# Mutating a minibinder against an Rgg-family protein

The target was the HTH-type transcriptional regulator Rgg C-terminal domain-containing protein from Streptococcus himalayensis.

Target sequence: MDFLYNYLFSIEHWGNYELRLFSSCTPFLSPKLYSQYATEMLEHVDTQNALESHSTFIHNILLNGFFLCIEKDNLKLARYFDEKIQEHFYKENETYLRTVYLFAKGMFVYKFEDQTQGKSLMTKALSIFDILACKDSLCYYQEAMKELLTKD

Starting binder: SRRIYFLFFLALMIIAERYVKKTFKSKSKEERKEEAKDALKEAEELLDEIKKVAKDDPDPEAYEELLEIYENMKEYFENGEIVLPINFPN

No experiment stands behind these structures or outcomes; all are predictions.

## F9L and N72L

Our first step, F9L with N72L, was computed to be unfavorable. The binder's Phe9 had rested against target Cys25, while its Asn72 lay against target Phe28 and hydrogen-bonded to that residue's backbone. Leucine's side chain cannot make that bond, but the mutant could not be placed reliably, so the cause stayed uncertain. The starting binder remained the parent sequence.

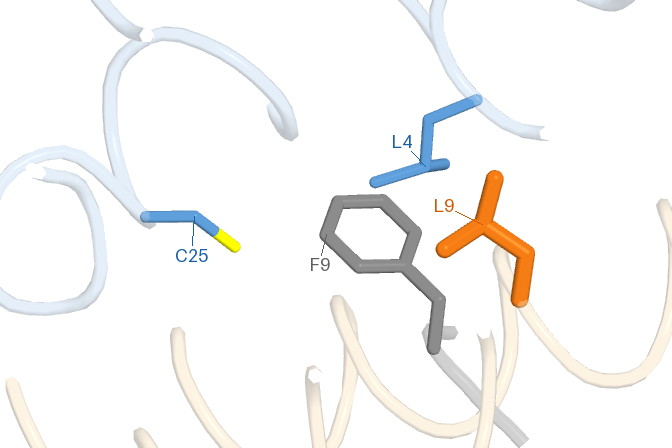
F9L beside target Leu4 and Cys25, with the old side chain gray, the new one orange and target residues blue. These views use one predicted model apiece and draw its polar contacts as dashes; some don't hold up in repeat predictions, and the text doesn't count them.

## R2H and G80A

R2H with G80A came out about level with the parent sequence and was not kept. Neither position had held a steady contact, and the new histidine and alanine only grazed target Phe3 and Glu147, respectively.

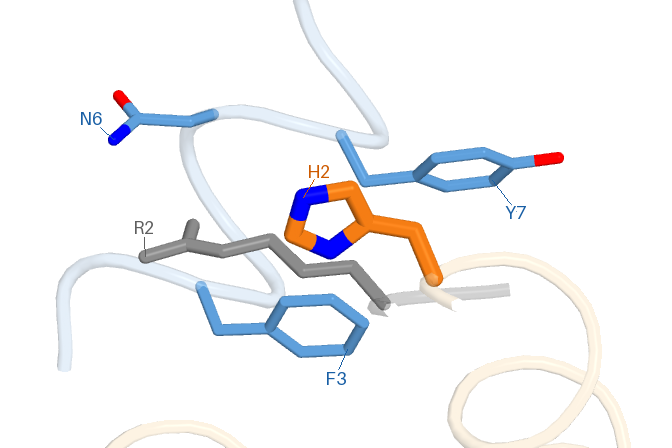
R2H near target Phe3, Asn6 and Tyr7.

## E17Q and I82L

E17Q with I82L was computed to be neutral, leaving the parent sequence unchanged. Binder position 17 gave up its salt bridge to target Arg20, while Leu82 met the same target residues as the similarly sized isoleucine had.

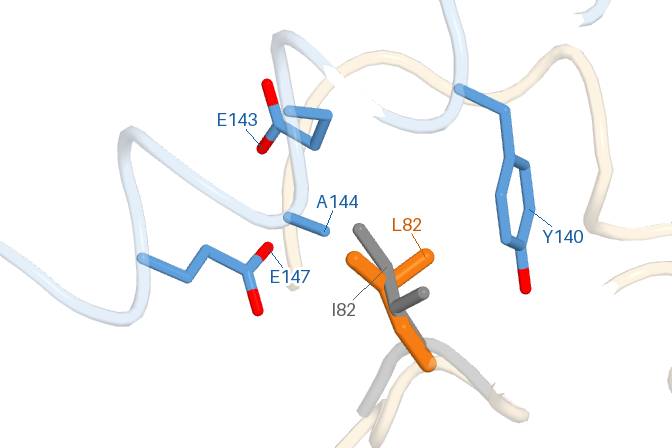
I82L beside target Tyr140, Glu143, Ala144 and Glu147.

## Y5M and K25R

By the score, Y5M with K25R made little difference, and neither was retained. Binder position 5 had no consistent partner before or after, and position 25 lost its salt bridge to target Asp136 as the binder shifted. That bridge appeared dispensable.

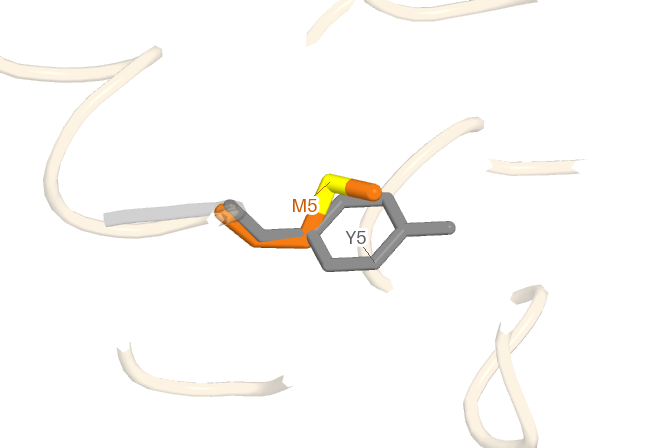
Y5M, with the old binder laid onto the new pose and no target residue close enough to draw.

## F9L, M13Y, K25M and Y76W

Together, F9L, M13Y, K25M and Y76W were inferior by the score. The binder's Phe9 and Met13 had shared target Cys25, its Lys25 had paired with target Asp136, and its Tyr76 had covered target Pro27 and Phe28. Bulkier rings may have crowded the interface, but there was no trustworthy pose to check.

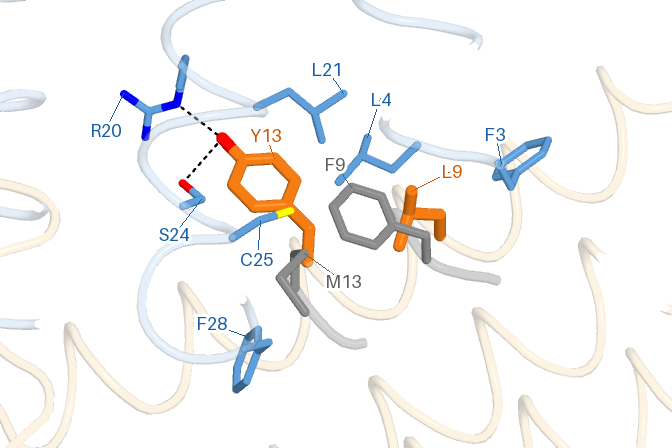
M13Y and F9L amid target residues including Leu4, Leu21, Cys25 and Phe28.

## K29R, P85L, I86A and N87E

K29R, P85L, I86A and N87E were computed to be strongly favorable, and all entered the parent sequence. Binder Arg29 formed a salt bridge with target Glu147, which lysine had hardly reached.

Now consider the binder's tail. Leu85 lay against target Pro27 and Asn64, where proline had met Asn64 and Phe67. Position 86 left target Tyr140 and Tyr141 for Asn60 and Leu63, its backbone bonding to Asn64. Position 87 moved its hydrogen bond from target Asn64 to Asn60. Removing a rigid proline and a bulky isoleucine may have let the tail settle, though no mutation was tested alone.

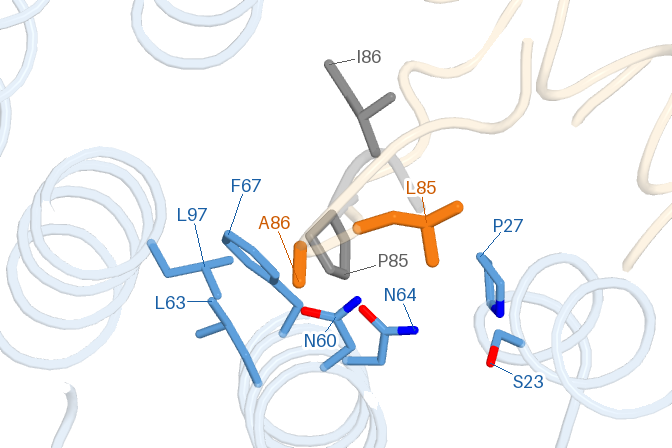
I86A and P85L, with the old binder laid onto the new pose, near target Pro27, Asn60, Leu63 and Asn64.

## Y5E, K27Q and A86S

The step combining Y5E, K27Q and A86S was far inferior by the score. Binder position 5 lost its contact with target Phe3, and position 27 its faint one with target Glu143. Binder Ser86 added hydrogen bonds to target Asn60 and Asn64, yet the pose shifted and binder Arg32 lost its bridge to target Glu147. The new bonds apparently did not repay those losses.

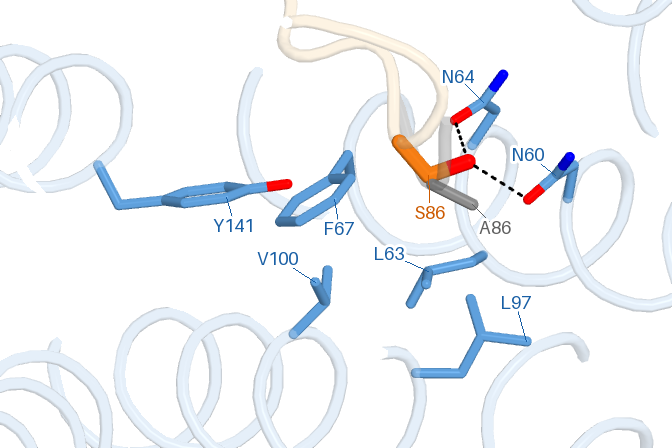
A86S among target residues including Asn60, Leu63 and Asn64.

## F6L, A62I, E65R and E68W

F6L, A62I, E65R and E68W were computed to be unfavorable. Binder Glu65 had hydrogen-bonded to the backbone of target Asp2, Phe3 and Leu4. Arginine, whose side chain donates rather than accepts such bonds, lost them. Binder Leu6 also let go of target Leu8, while position 62 stayed on Phe3. Binder Trp68 gained target Leu29, Ser30 and Leu33, seemingly too little to compensate.

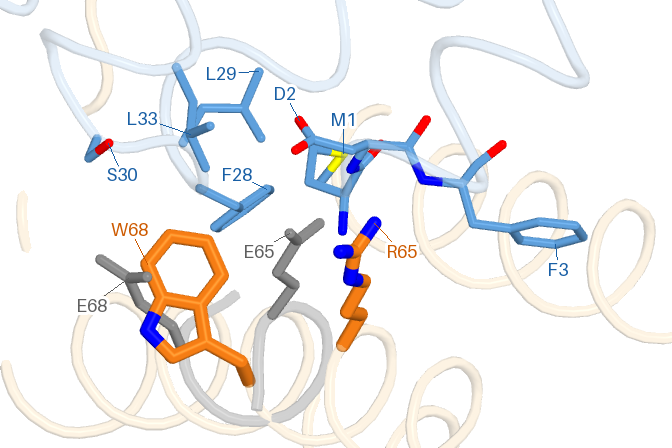
E65R and E68W near target Asp2, Phe3, Leu29, Ser30 and Leu33.

## E17F, V20A and A86I

With E17F, V20A and A86I, the design was far inferior by the score. Binder Glu17 had paired with target Arg20, binder Val20 had skimmed target Ser24, and binder Ala86 had nestled against target Asn60 and Leu63. Isoleucine may have been too large there, but without a dependable pose that remained a guess.

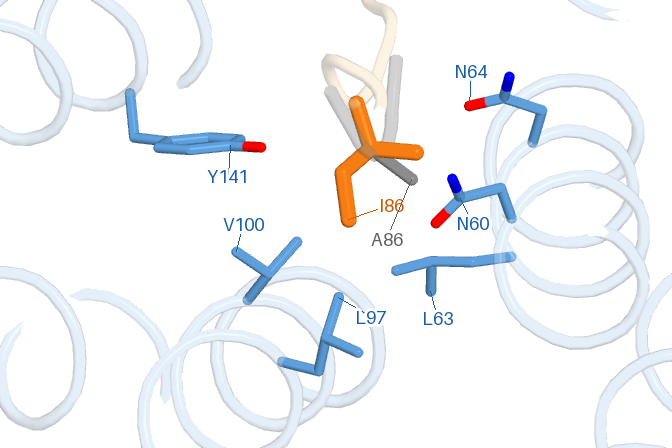
A86I near target Asn60, Leu63, Asn64 and Tyr141.

## F6I and A16G

F6I with A16G was superior by the score and became the parent sequence. Binder Ile6 kept target Tyr7 and exchanged Leu8 for Phe3, while glycine at 16 nearly lost touch with target Phe28. Elsewhere, binder Phe9 gained target Tyr7, and binder Ile69 gained target Leu4. Smaller side chains perhaps let the first helix seat differently, though neither could take sole credit.

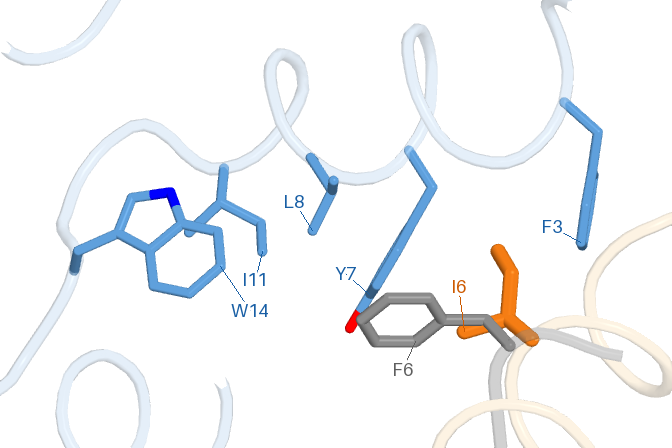
F6I near target Phe3, Tyr7 and Leu8.

## I6Y, E17H, N72A and P89V

The computed effect of I6Y, E17H, N72A and P89V was unfavorable. Binder Tyr6 lost target Phe3, and alanine at 72 lacked the amide that had bonded to the backbone of target Phe28. Binder Val89 came away from target Asp136, Ser137 and Tyr140. A new hydrogen bond from binder His17 to target Ser24 did not rescue the set.

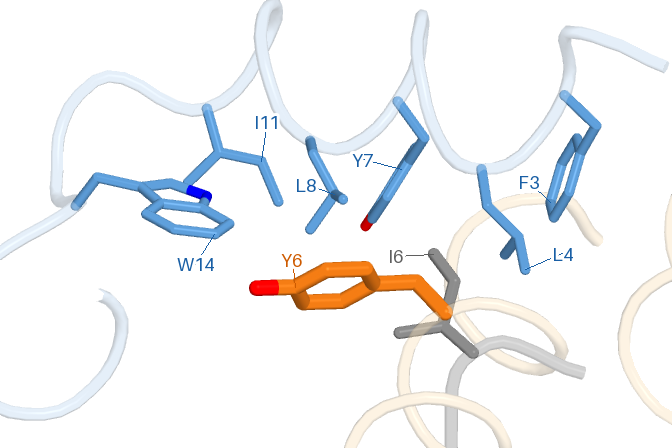
I6Y near target Phe3, Leu4, Tyr7 and Leu8.

## R2L, F9L and M13L

R2L, F9L and M13L proved inferior by the score. Binder positions 2 and 13 kept their partners, but Leu9 held only target Leu4, where phenylalanine had also reached Tyr7. As before, F9L belonged to a losing set, suggesting that the ring's reach mattered.

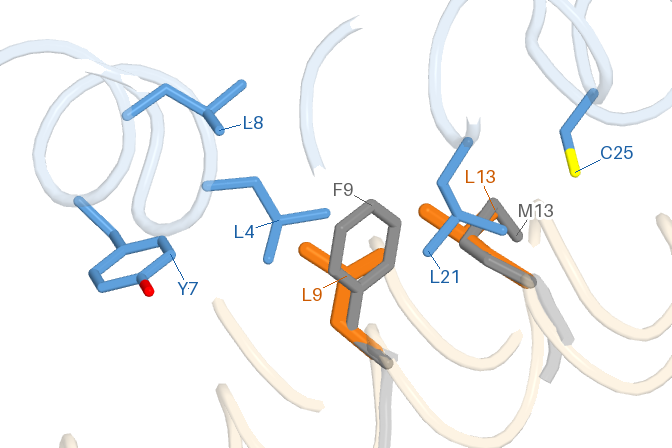
M13L and F9L beside target Leu4, Tyr7, Leu8, Leu21 and Cys25.

## I69N, E81D and I82V

I69N, E81D and I82V were computed to be strongly unfavorable. Binder Ile69 had sat against target Leu4 and Leu29, and polar asparagine made only glancing contacts, plausibly a poor match for that oily patch. Binder Asp81 lost the bridge to target Lys151 and lay near the like-charged Glu147. Binder Val82 traded target Ala144 for Tyr140.

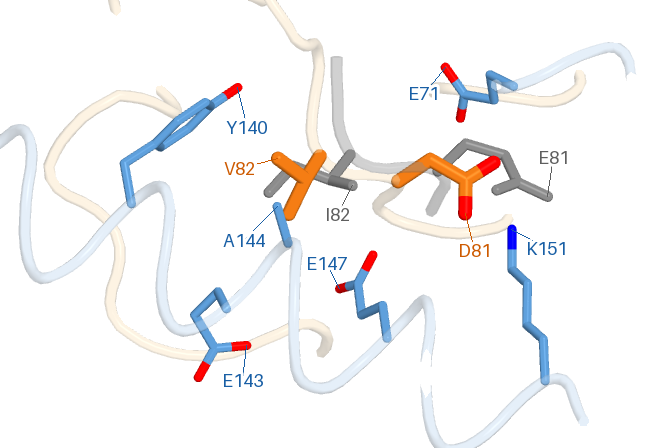
I82V and E81D near target Tyr140, Ala144, Glu147 and Lys151.

## F24M, E65F, N72R and E87L

By the score, F24M, E65F, N72R and E87L were inferior. Binder position 24 stayed marginal, and its Arg72 preserved the bond to target Phe28. The likelier costs were the glutamates: binder Phe65 could not hydrogen-bond to the target's N-terminal backbone, and binder Leu87 lost the bonds to target Ser23 and Asn64.

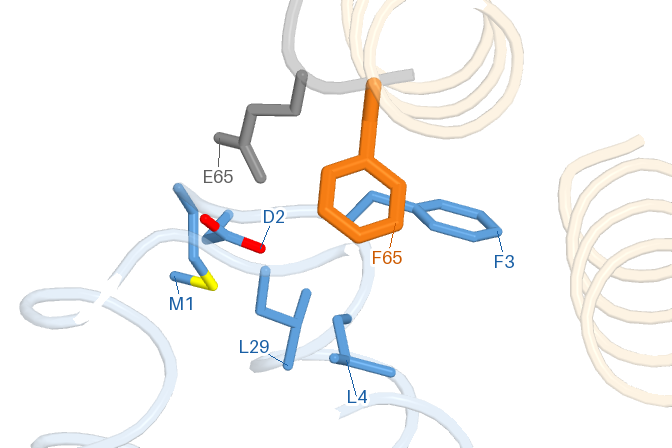
E65F beside target Met1, Asp2, Phe3, Leu4 and Leu29.

## I6F, L85P, A86I and E87N

I6F, L85P, A86I and E87N, all returns to starting residues, were computed to be strongly unfavorable. Binder Pro85, lacking a backbone NH, lost the backbone bond to target Tyr140. Binder Ile86 left target Asn60 and Leu63 for the patch Leu85 had occupied. Binder Asn87 bonded to target Asn60 instead of Ser23 and Asn64, and binder Phe6 swapped target Phe3 for Leu8. This fitted an important role for the tail, without isolating it.

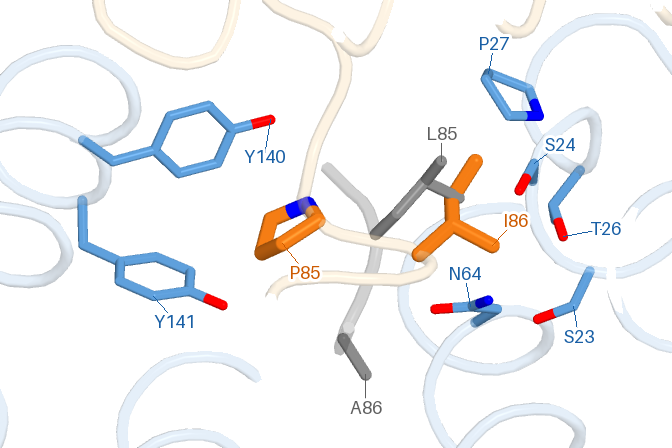
A86I and L85P near target Ser24, Pro27, Asn64 and Tyr140.

## M13L, E81K and I82L

M13L, E81K and I82L were far superior by the score and were carried forward. Binder Glu81 had paired with target Lys151 but sat near the negative Glu71; lysine turned that repulsion into a salt bridge. Binder Leu13 added target Phe22, while binder Leu82 kept target Glu143 and Ala144 but lost Glu147. We saw M13L in a losing set and I82L in a neutral one, so the charge reversal was a tempting but unproven explanation.

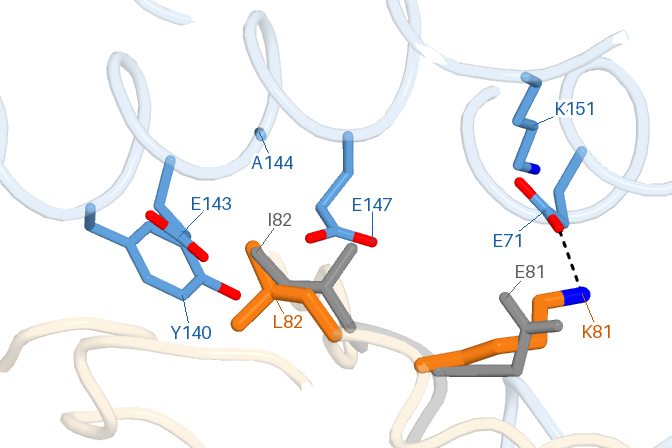
I82L and E81K near target Glu71, Glu143, Ala144 and Lys151.

## E17I and R29L

E17I with R29L was computed to be strongly unfavorable. Uncharged leucine at binder position 29 lost the bridge to target Glu147. Binder Ile17 gained target Cys25, but the pose moved and binder Leu13 came off target Leu21 and Phe22. Either mutation could have been responsible.

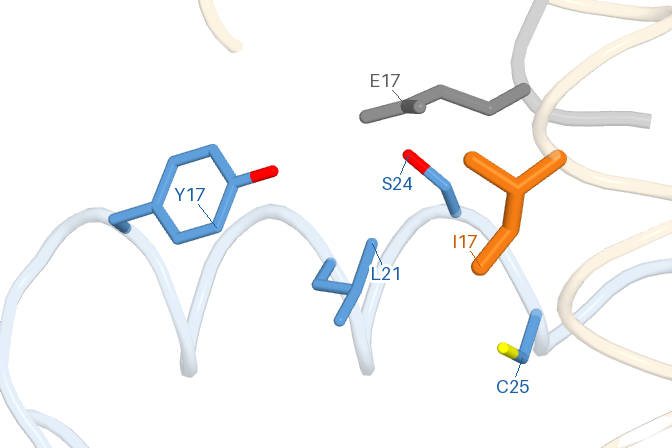
E17I beside target Tyr17, Leu21, Ser24 and Cys25.

## The resulting design

The best design carried F6I, M13L, A16G, K29R, E81K, I82L, P85L, I86A and N87E. It was far superior to the start by the score, with a confidently predicted interface.

Final sequence: SRRIYILFFLALLIIGERYVKKTFKSKSREERKEEAKDALKEAEELLDEIKKVAKDDPDPEAYEELLEIYENMKEYFENGKLVLLAEFPN

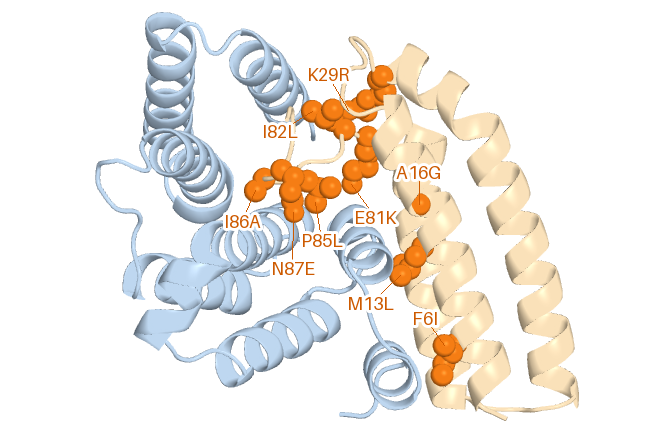
The whole final complex, with the target pale blue, the binder pale orange and side chains that differ from the start as orange spheres.

## What this target wanted

So what did the predictions favor? Mutations always came in groups, so these lessons are inferences.

On the binder's helices, they favored hydrophobic side chains: Ile6, Phe9 and Leu13 against target Leu4, Tyr7, Leu21 and Phe22, and Ile69, Met73 and Tyr76 over target Pro27 to Leu29. Binder Glu65 and Asn72 supplied hydrogen bonds to the target's backbone.

Opposite the target's acids, they favored positive charge: binder Arg29 and Arg32 by target Glu147 and Glu143, and binder Lys81 by target Glu71. In the binder's tail, they favored aliphatic residues at 82 to 85, a small alanine at 86 and a hydrogen-bonding glutamate at 87, with the backbone bonded to target Tyr140 and Asn64.

They disfavored combinations that removed the binder's ring at 9, made 69 polar, replaced Arg29, Glu65 or Glu87, restored proline at 85, or enlarged Ala86.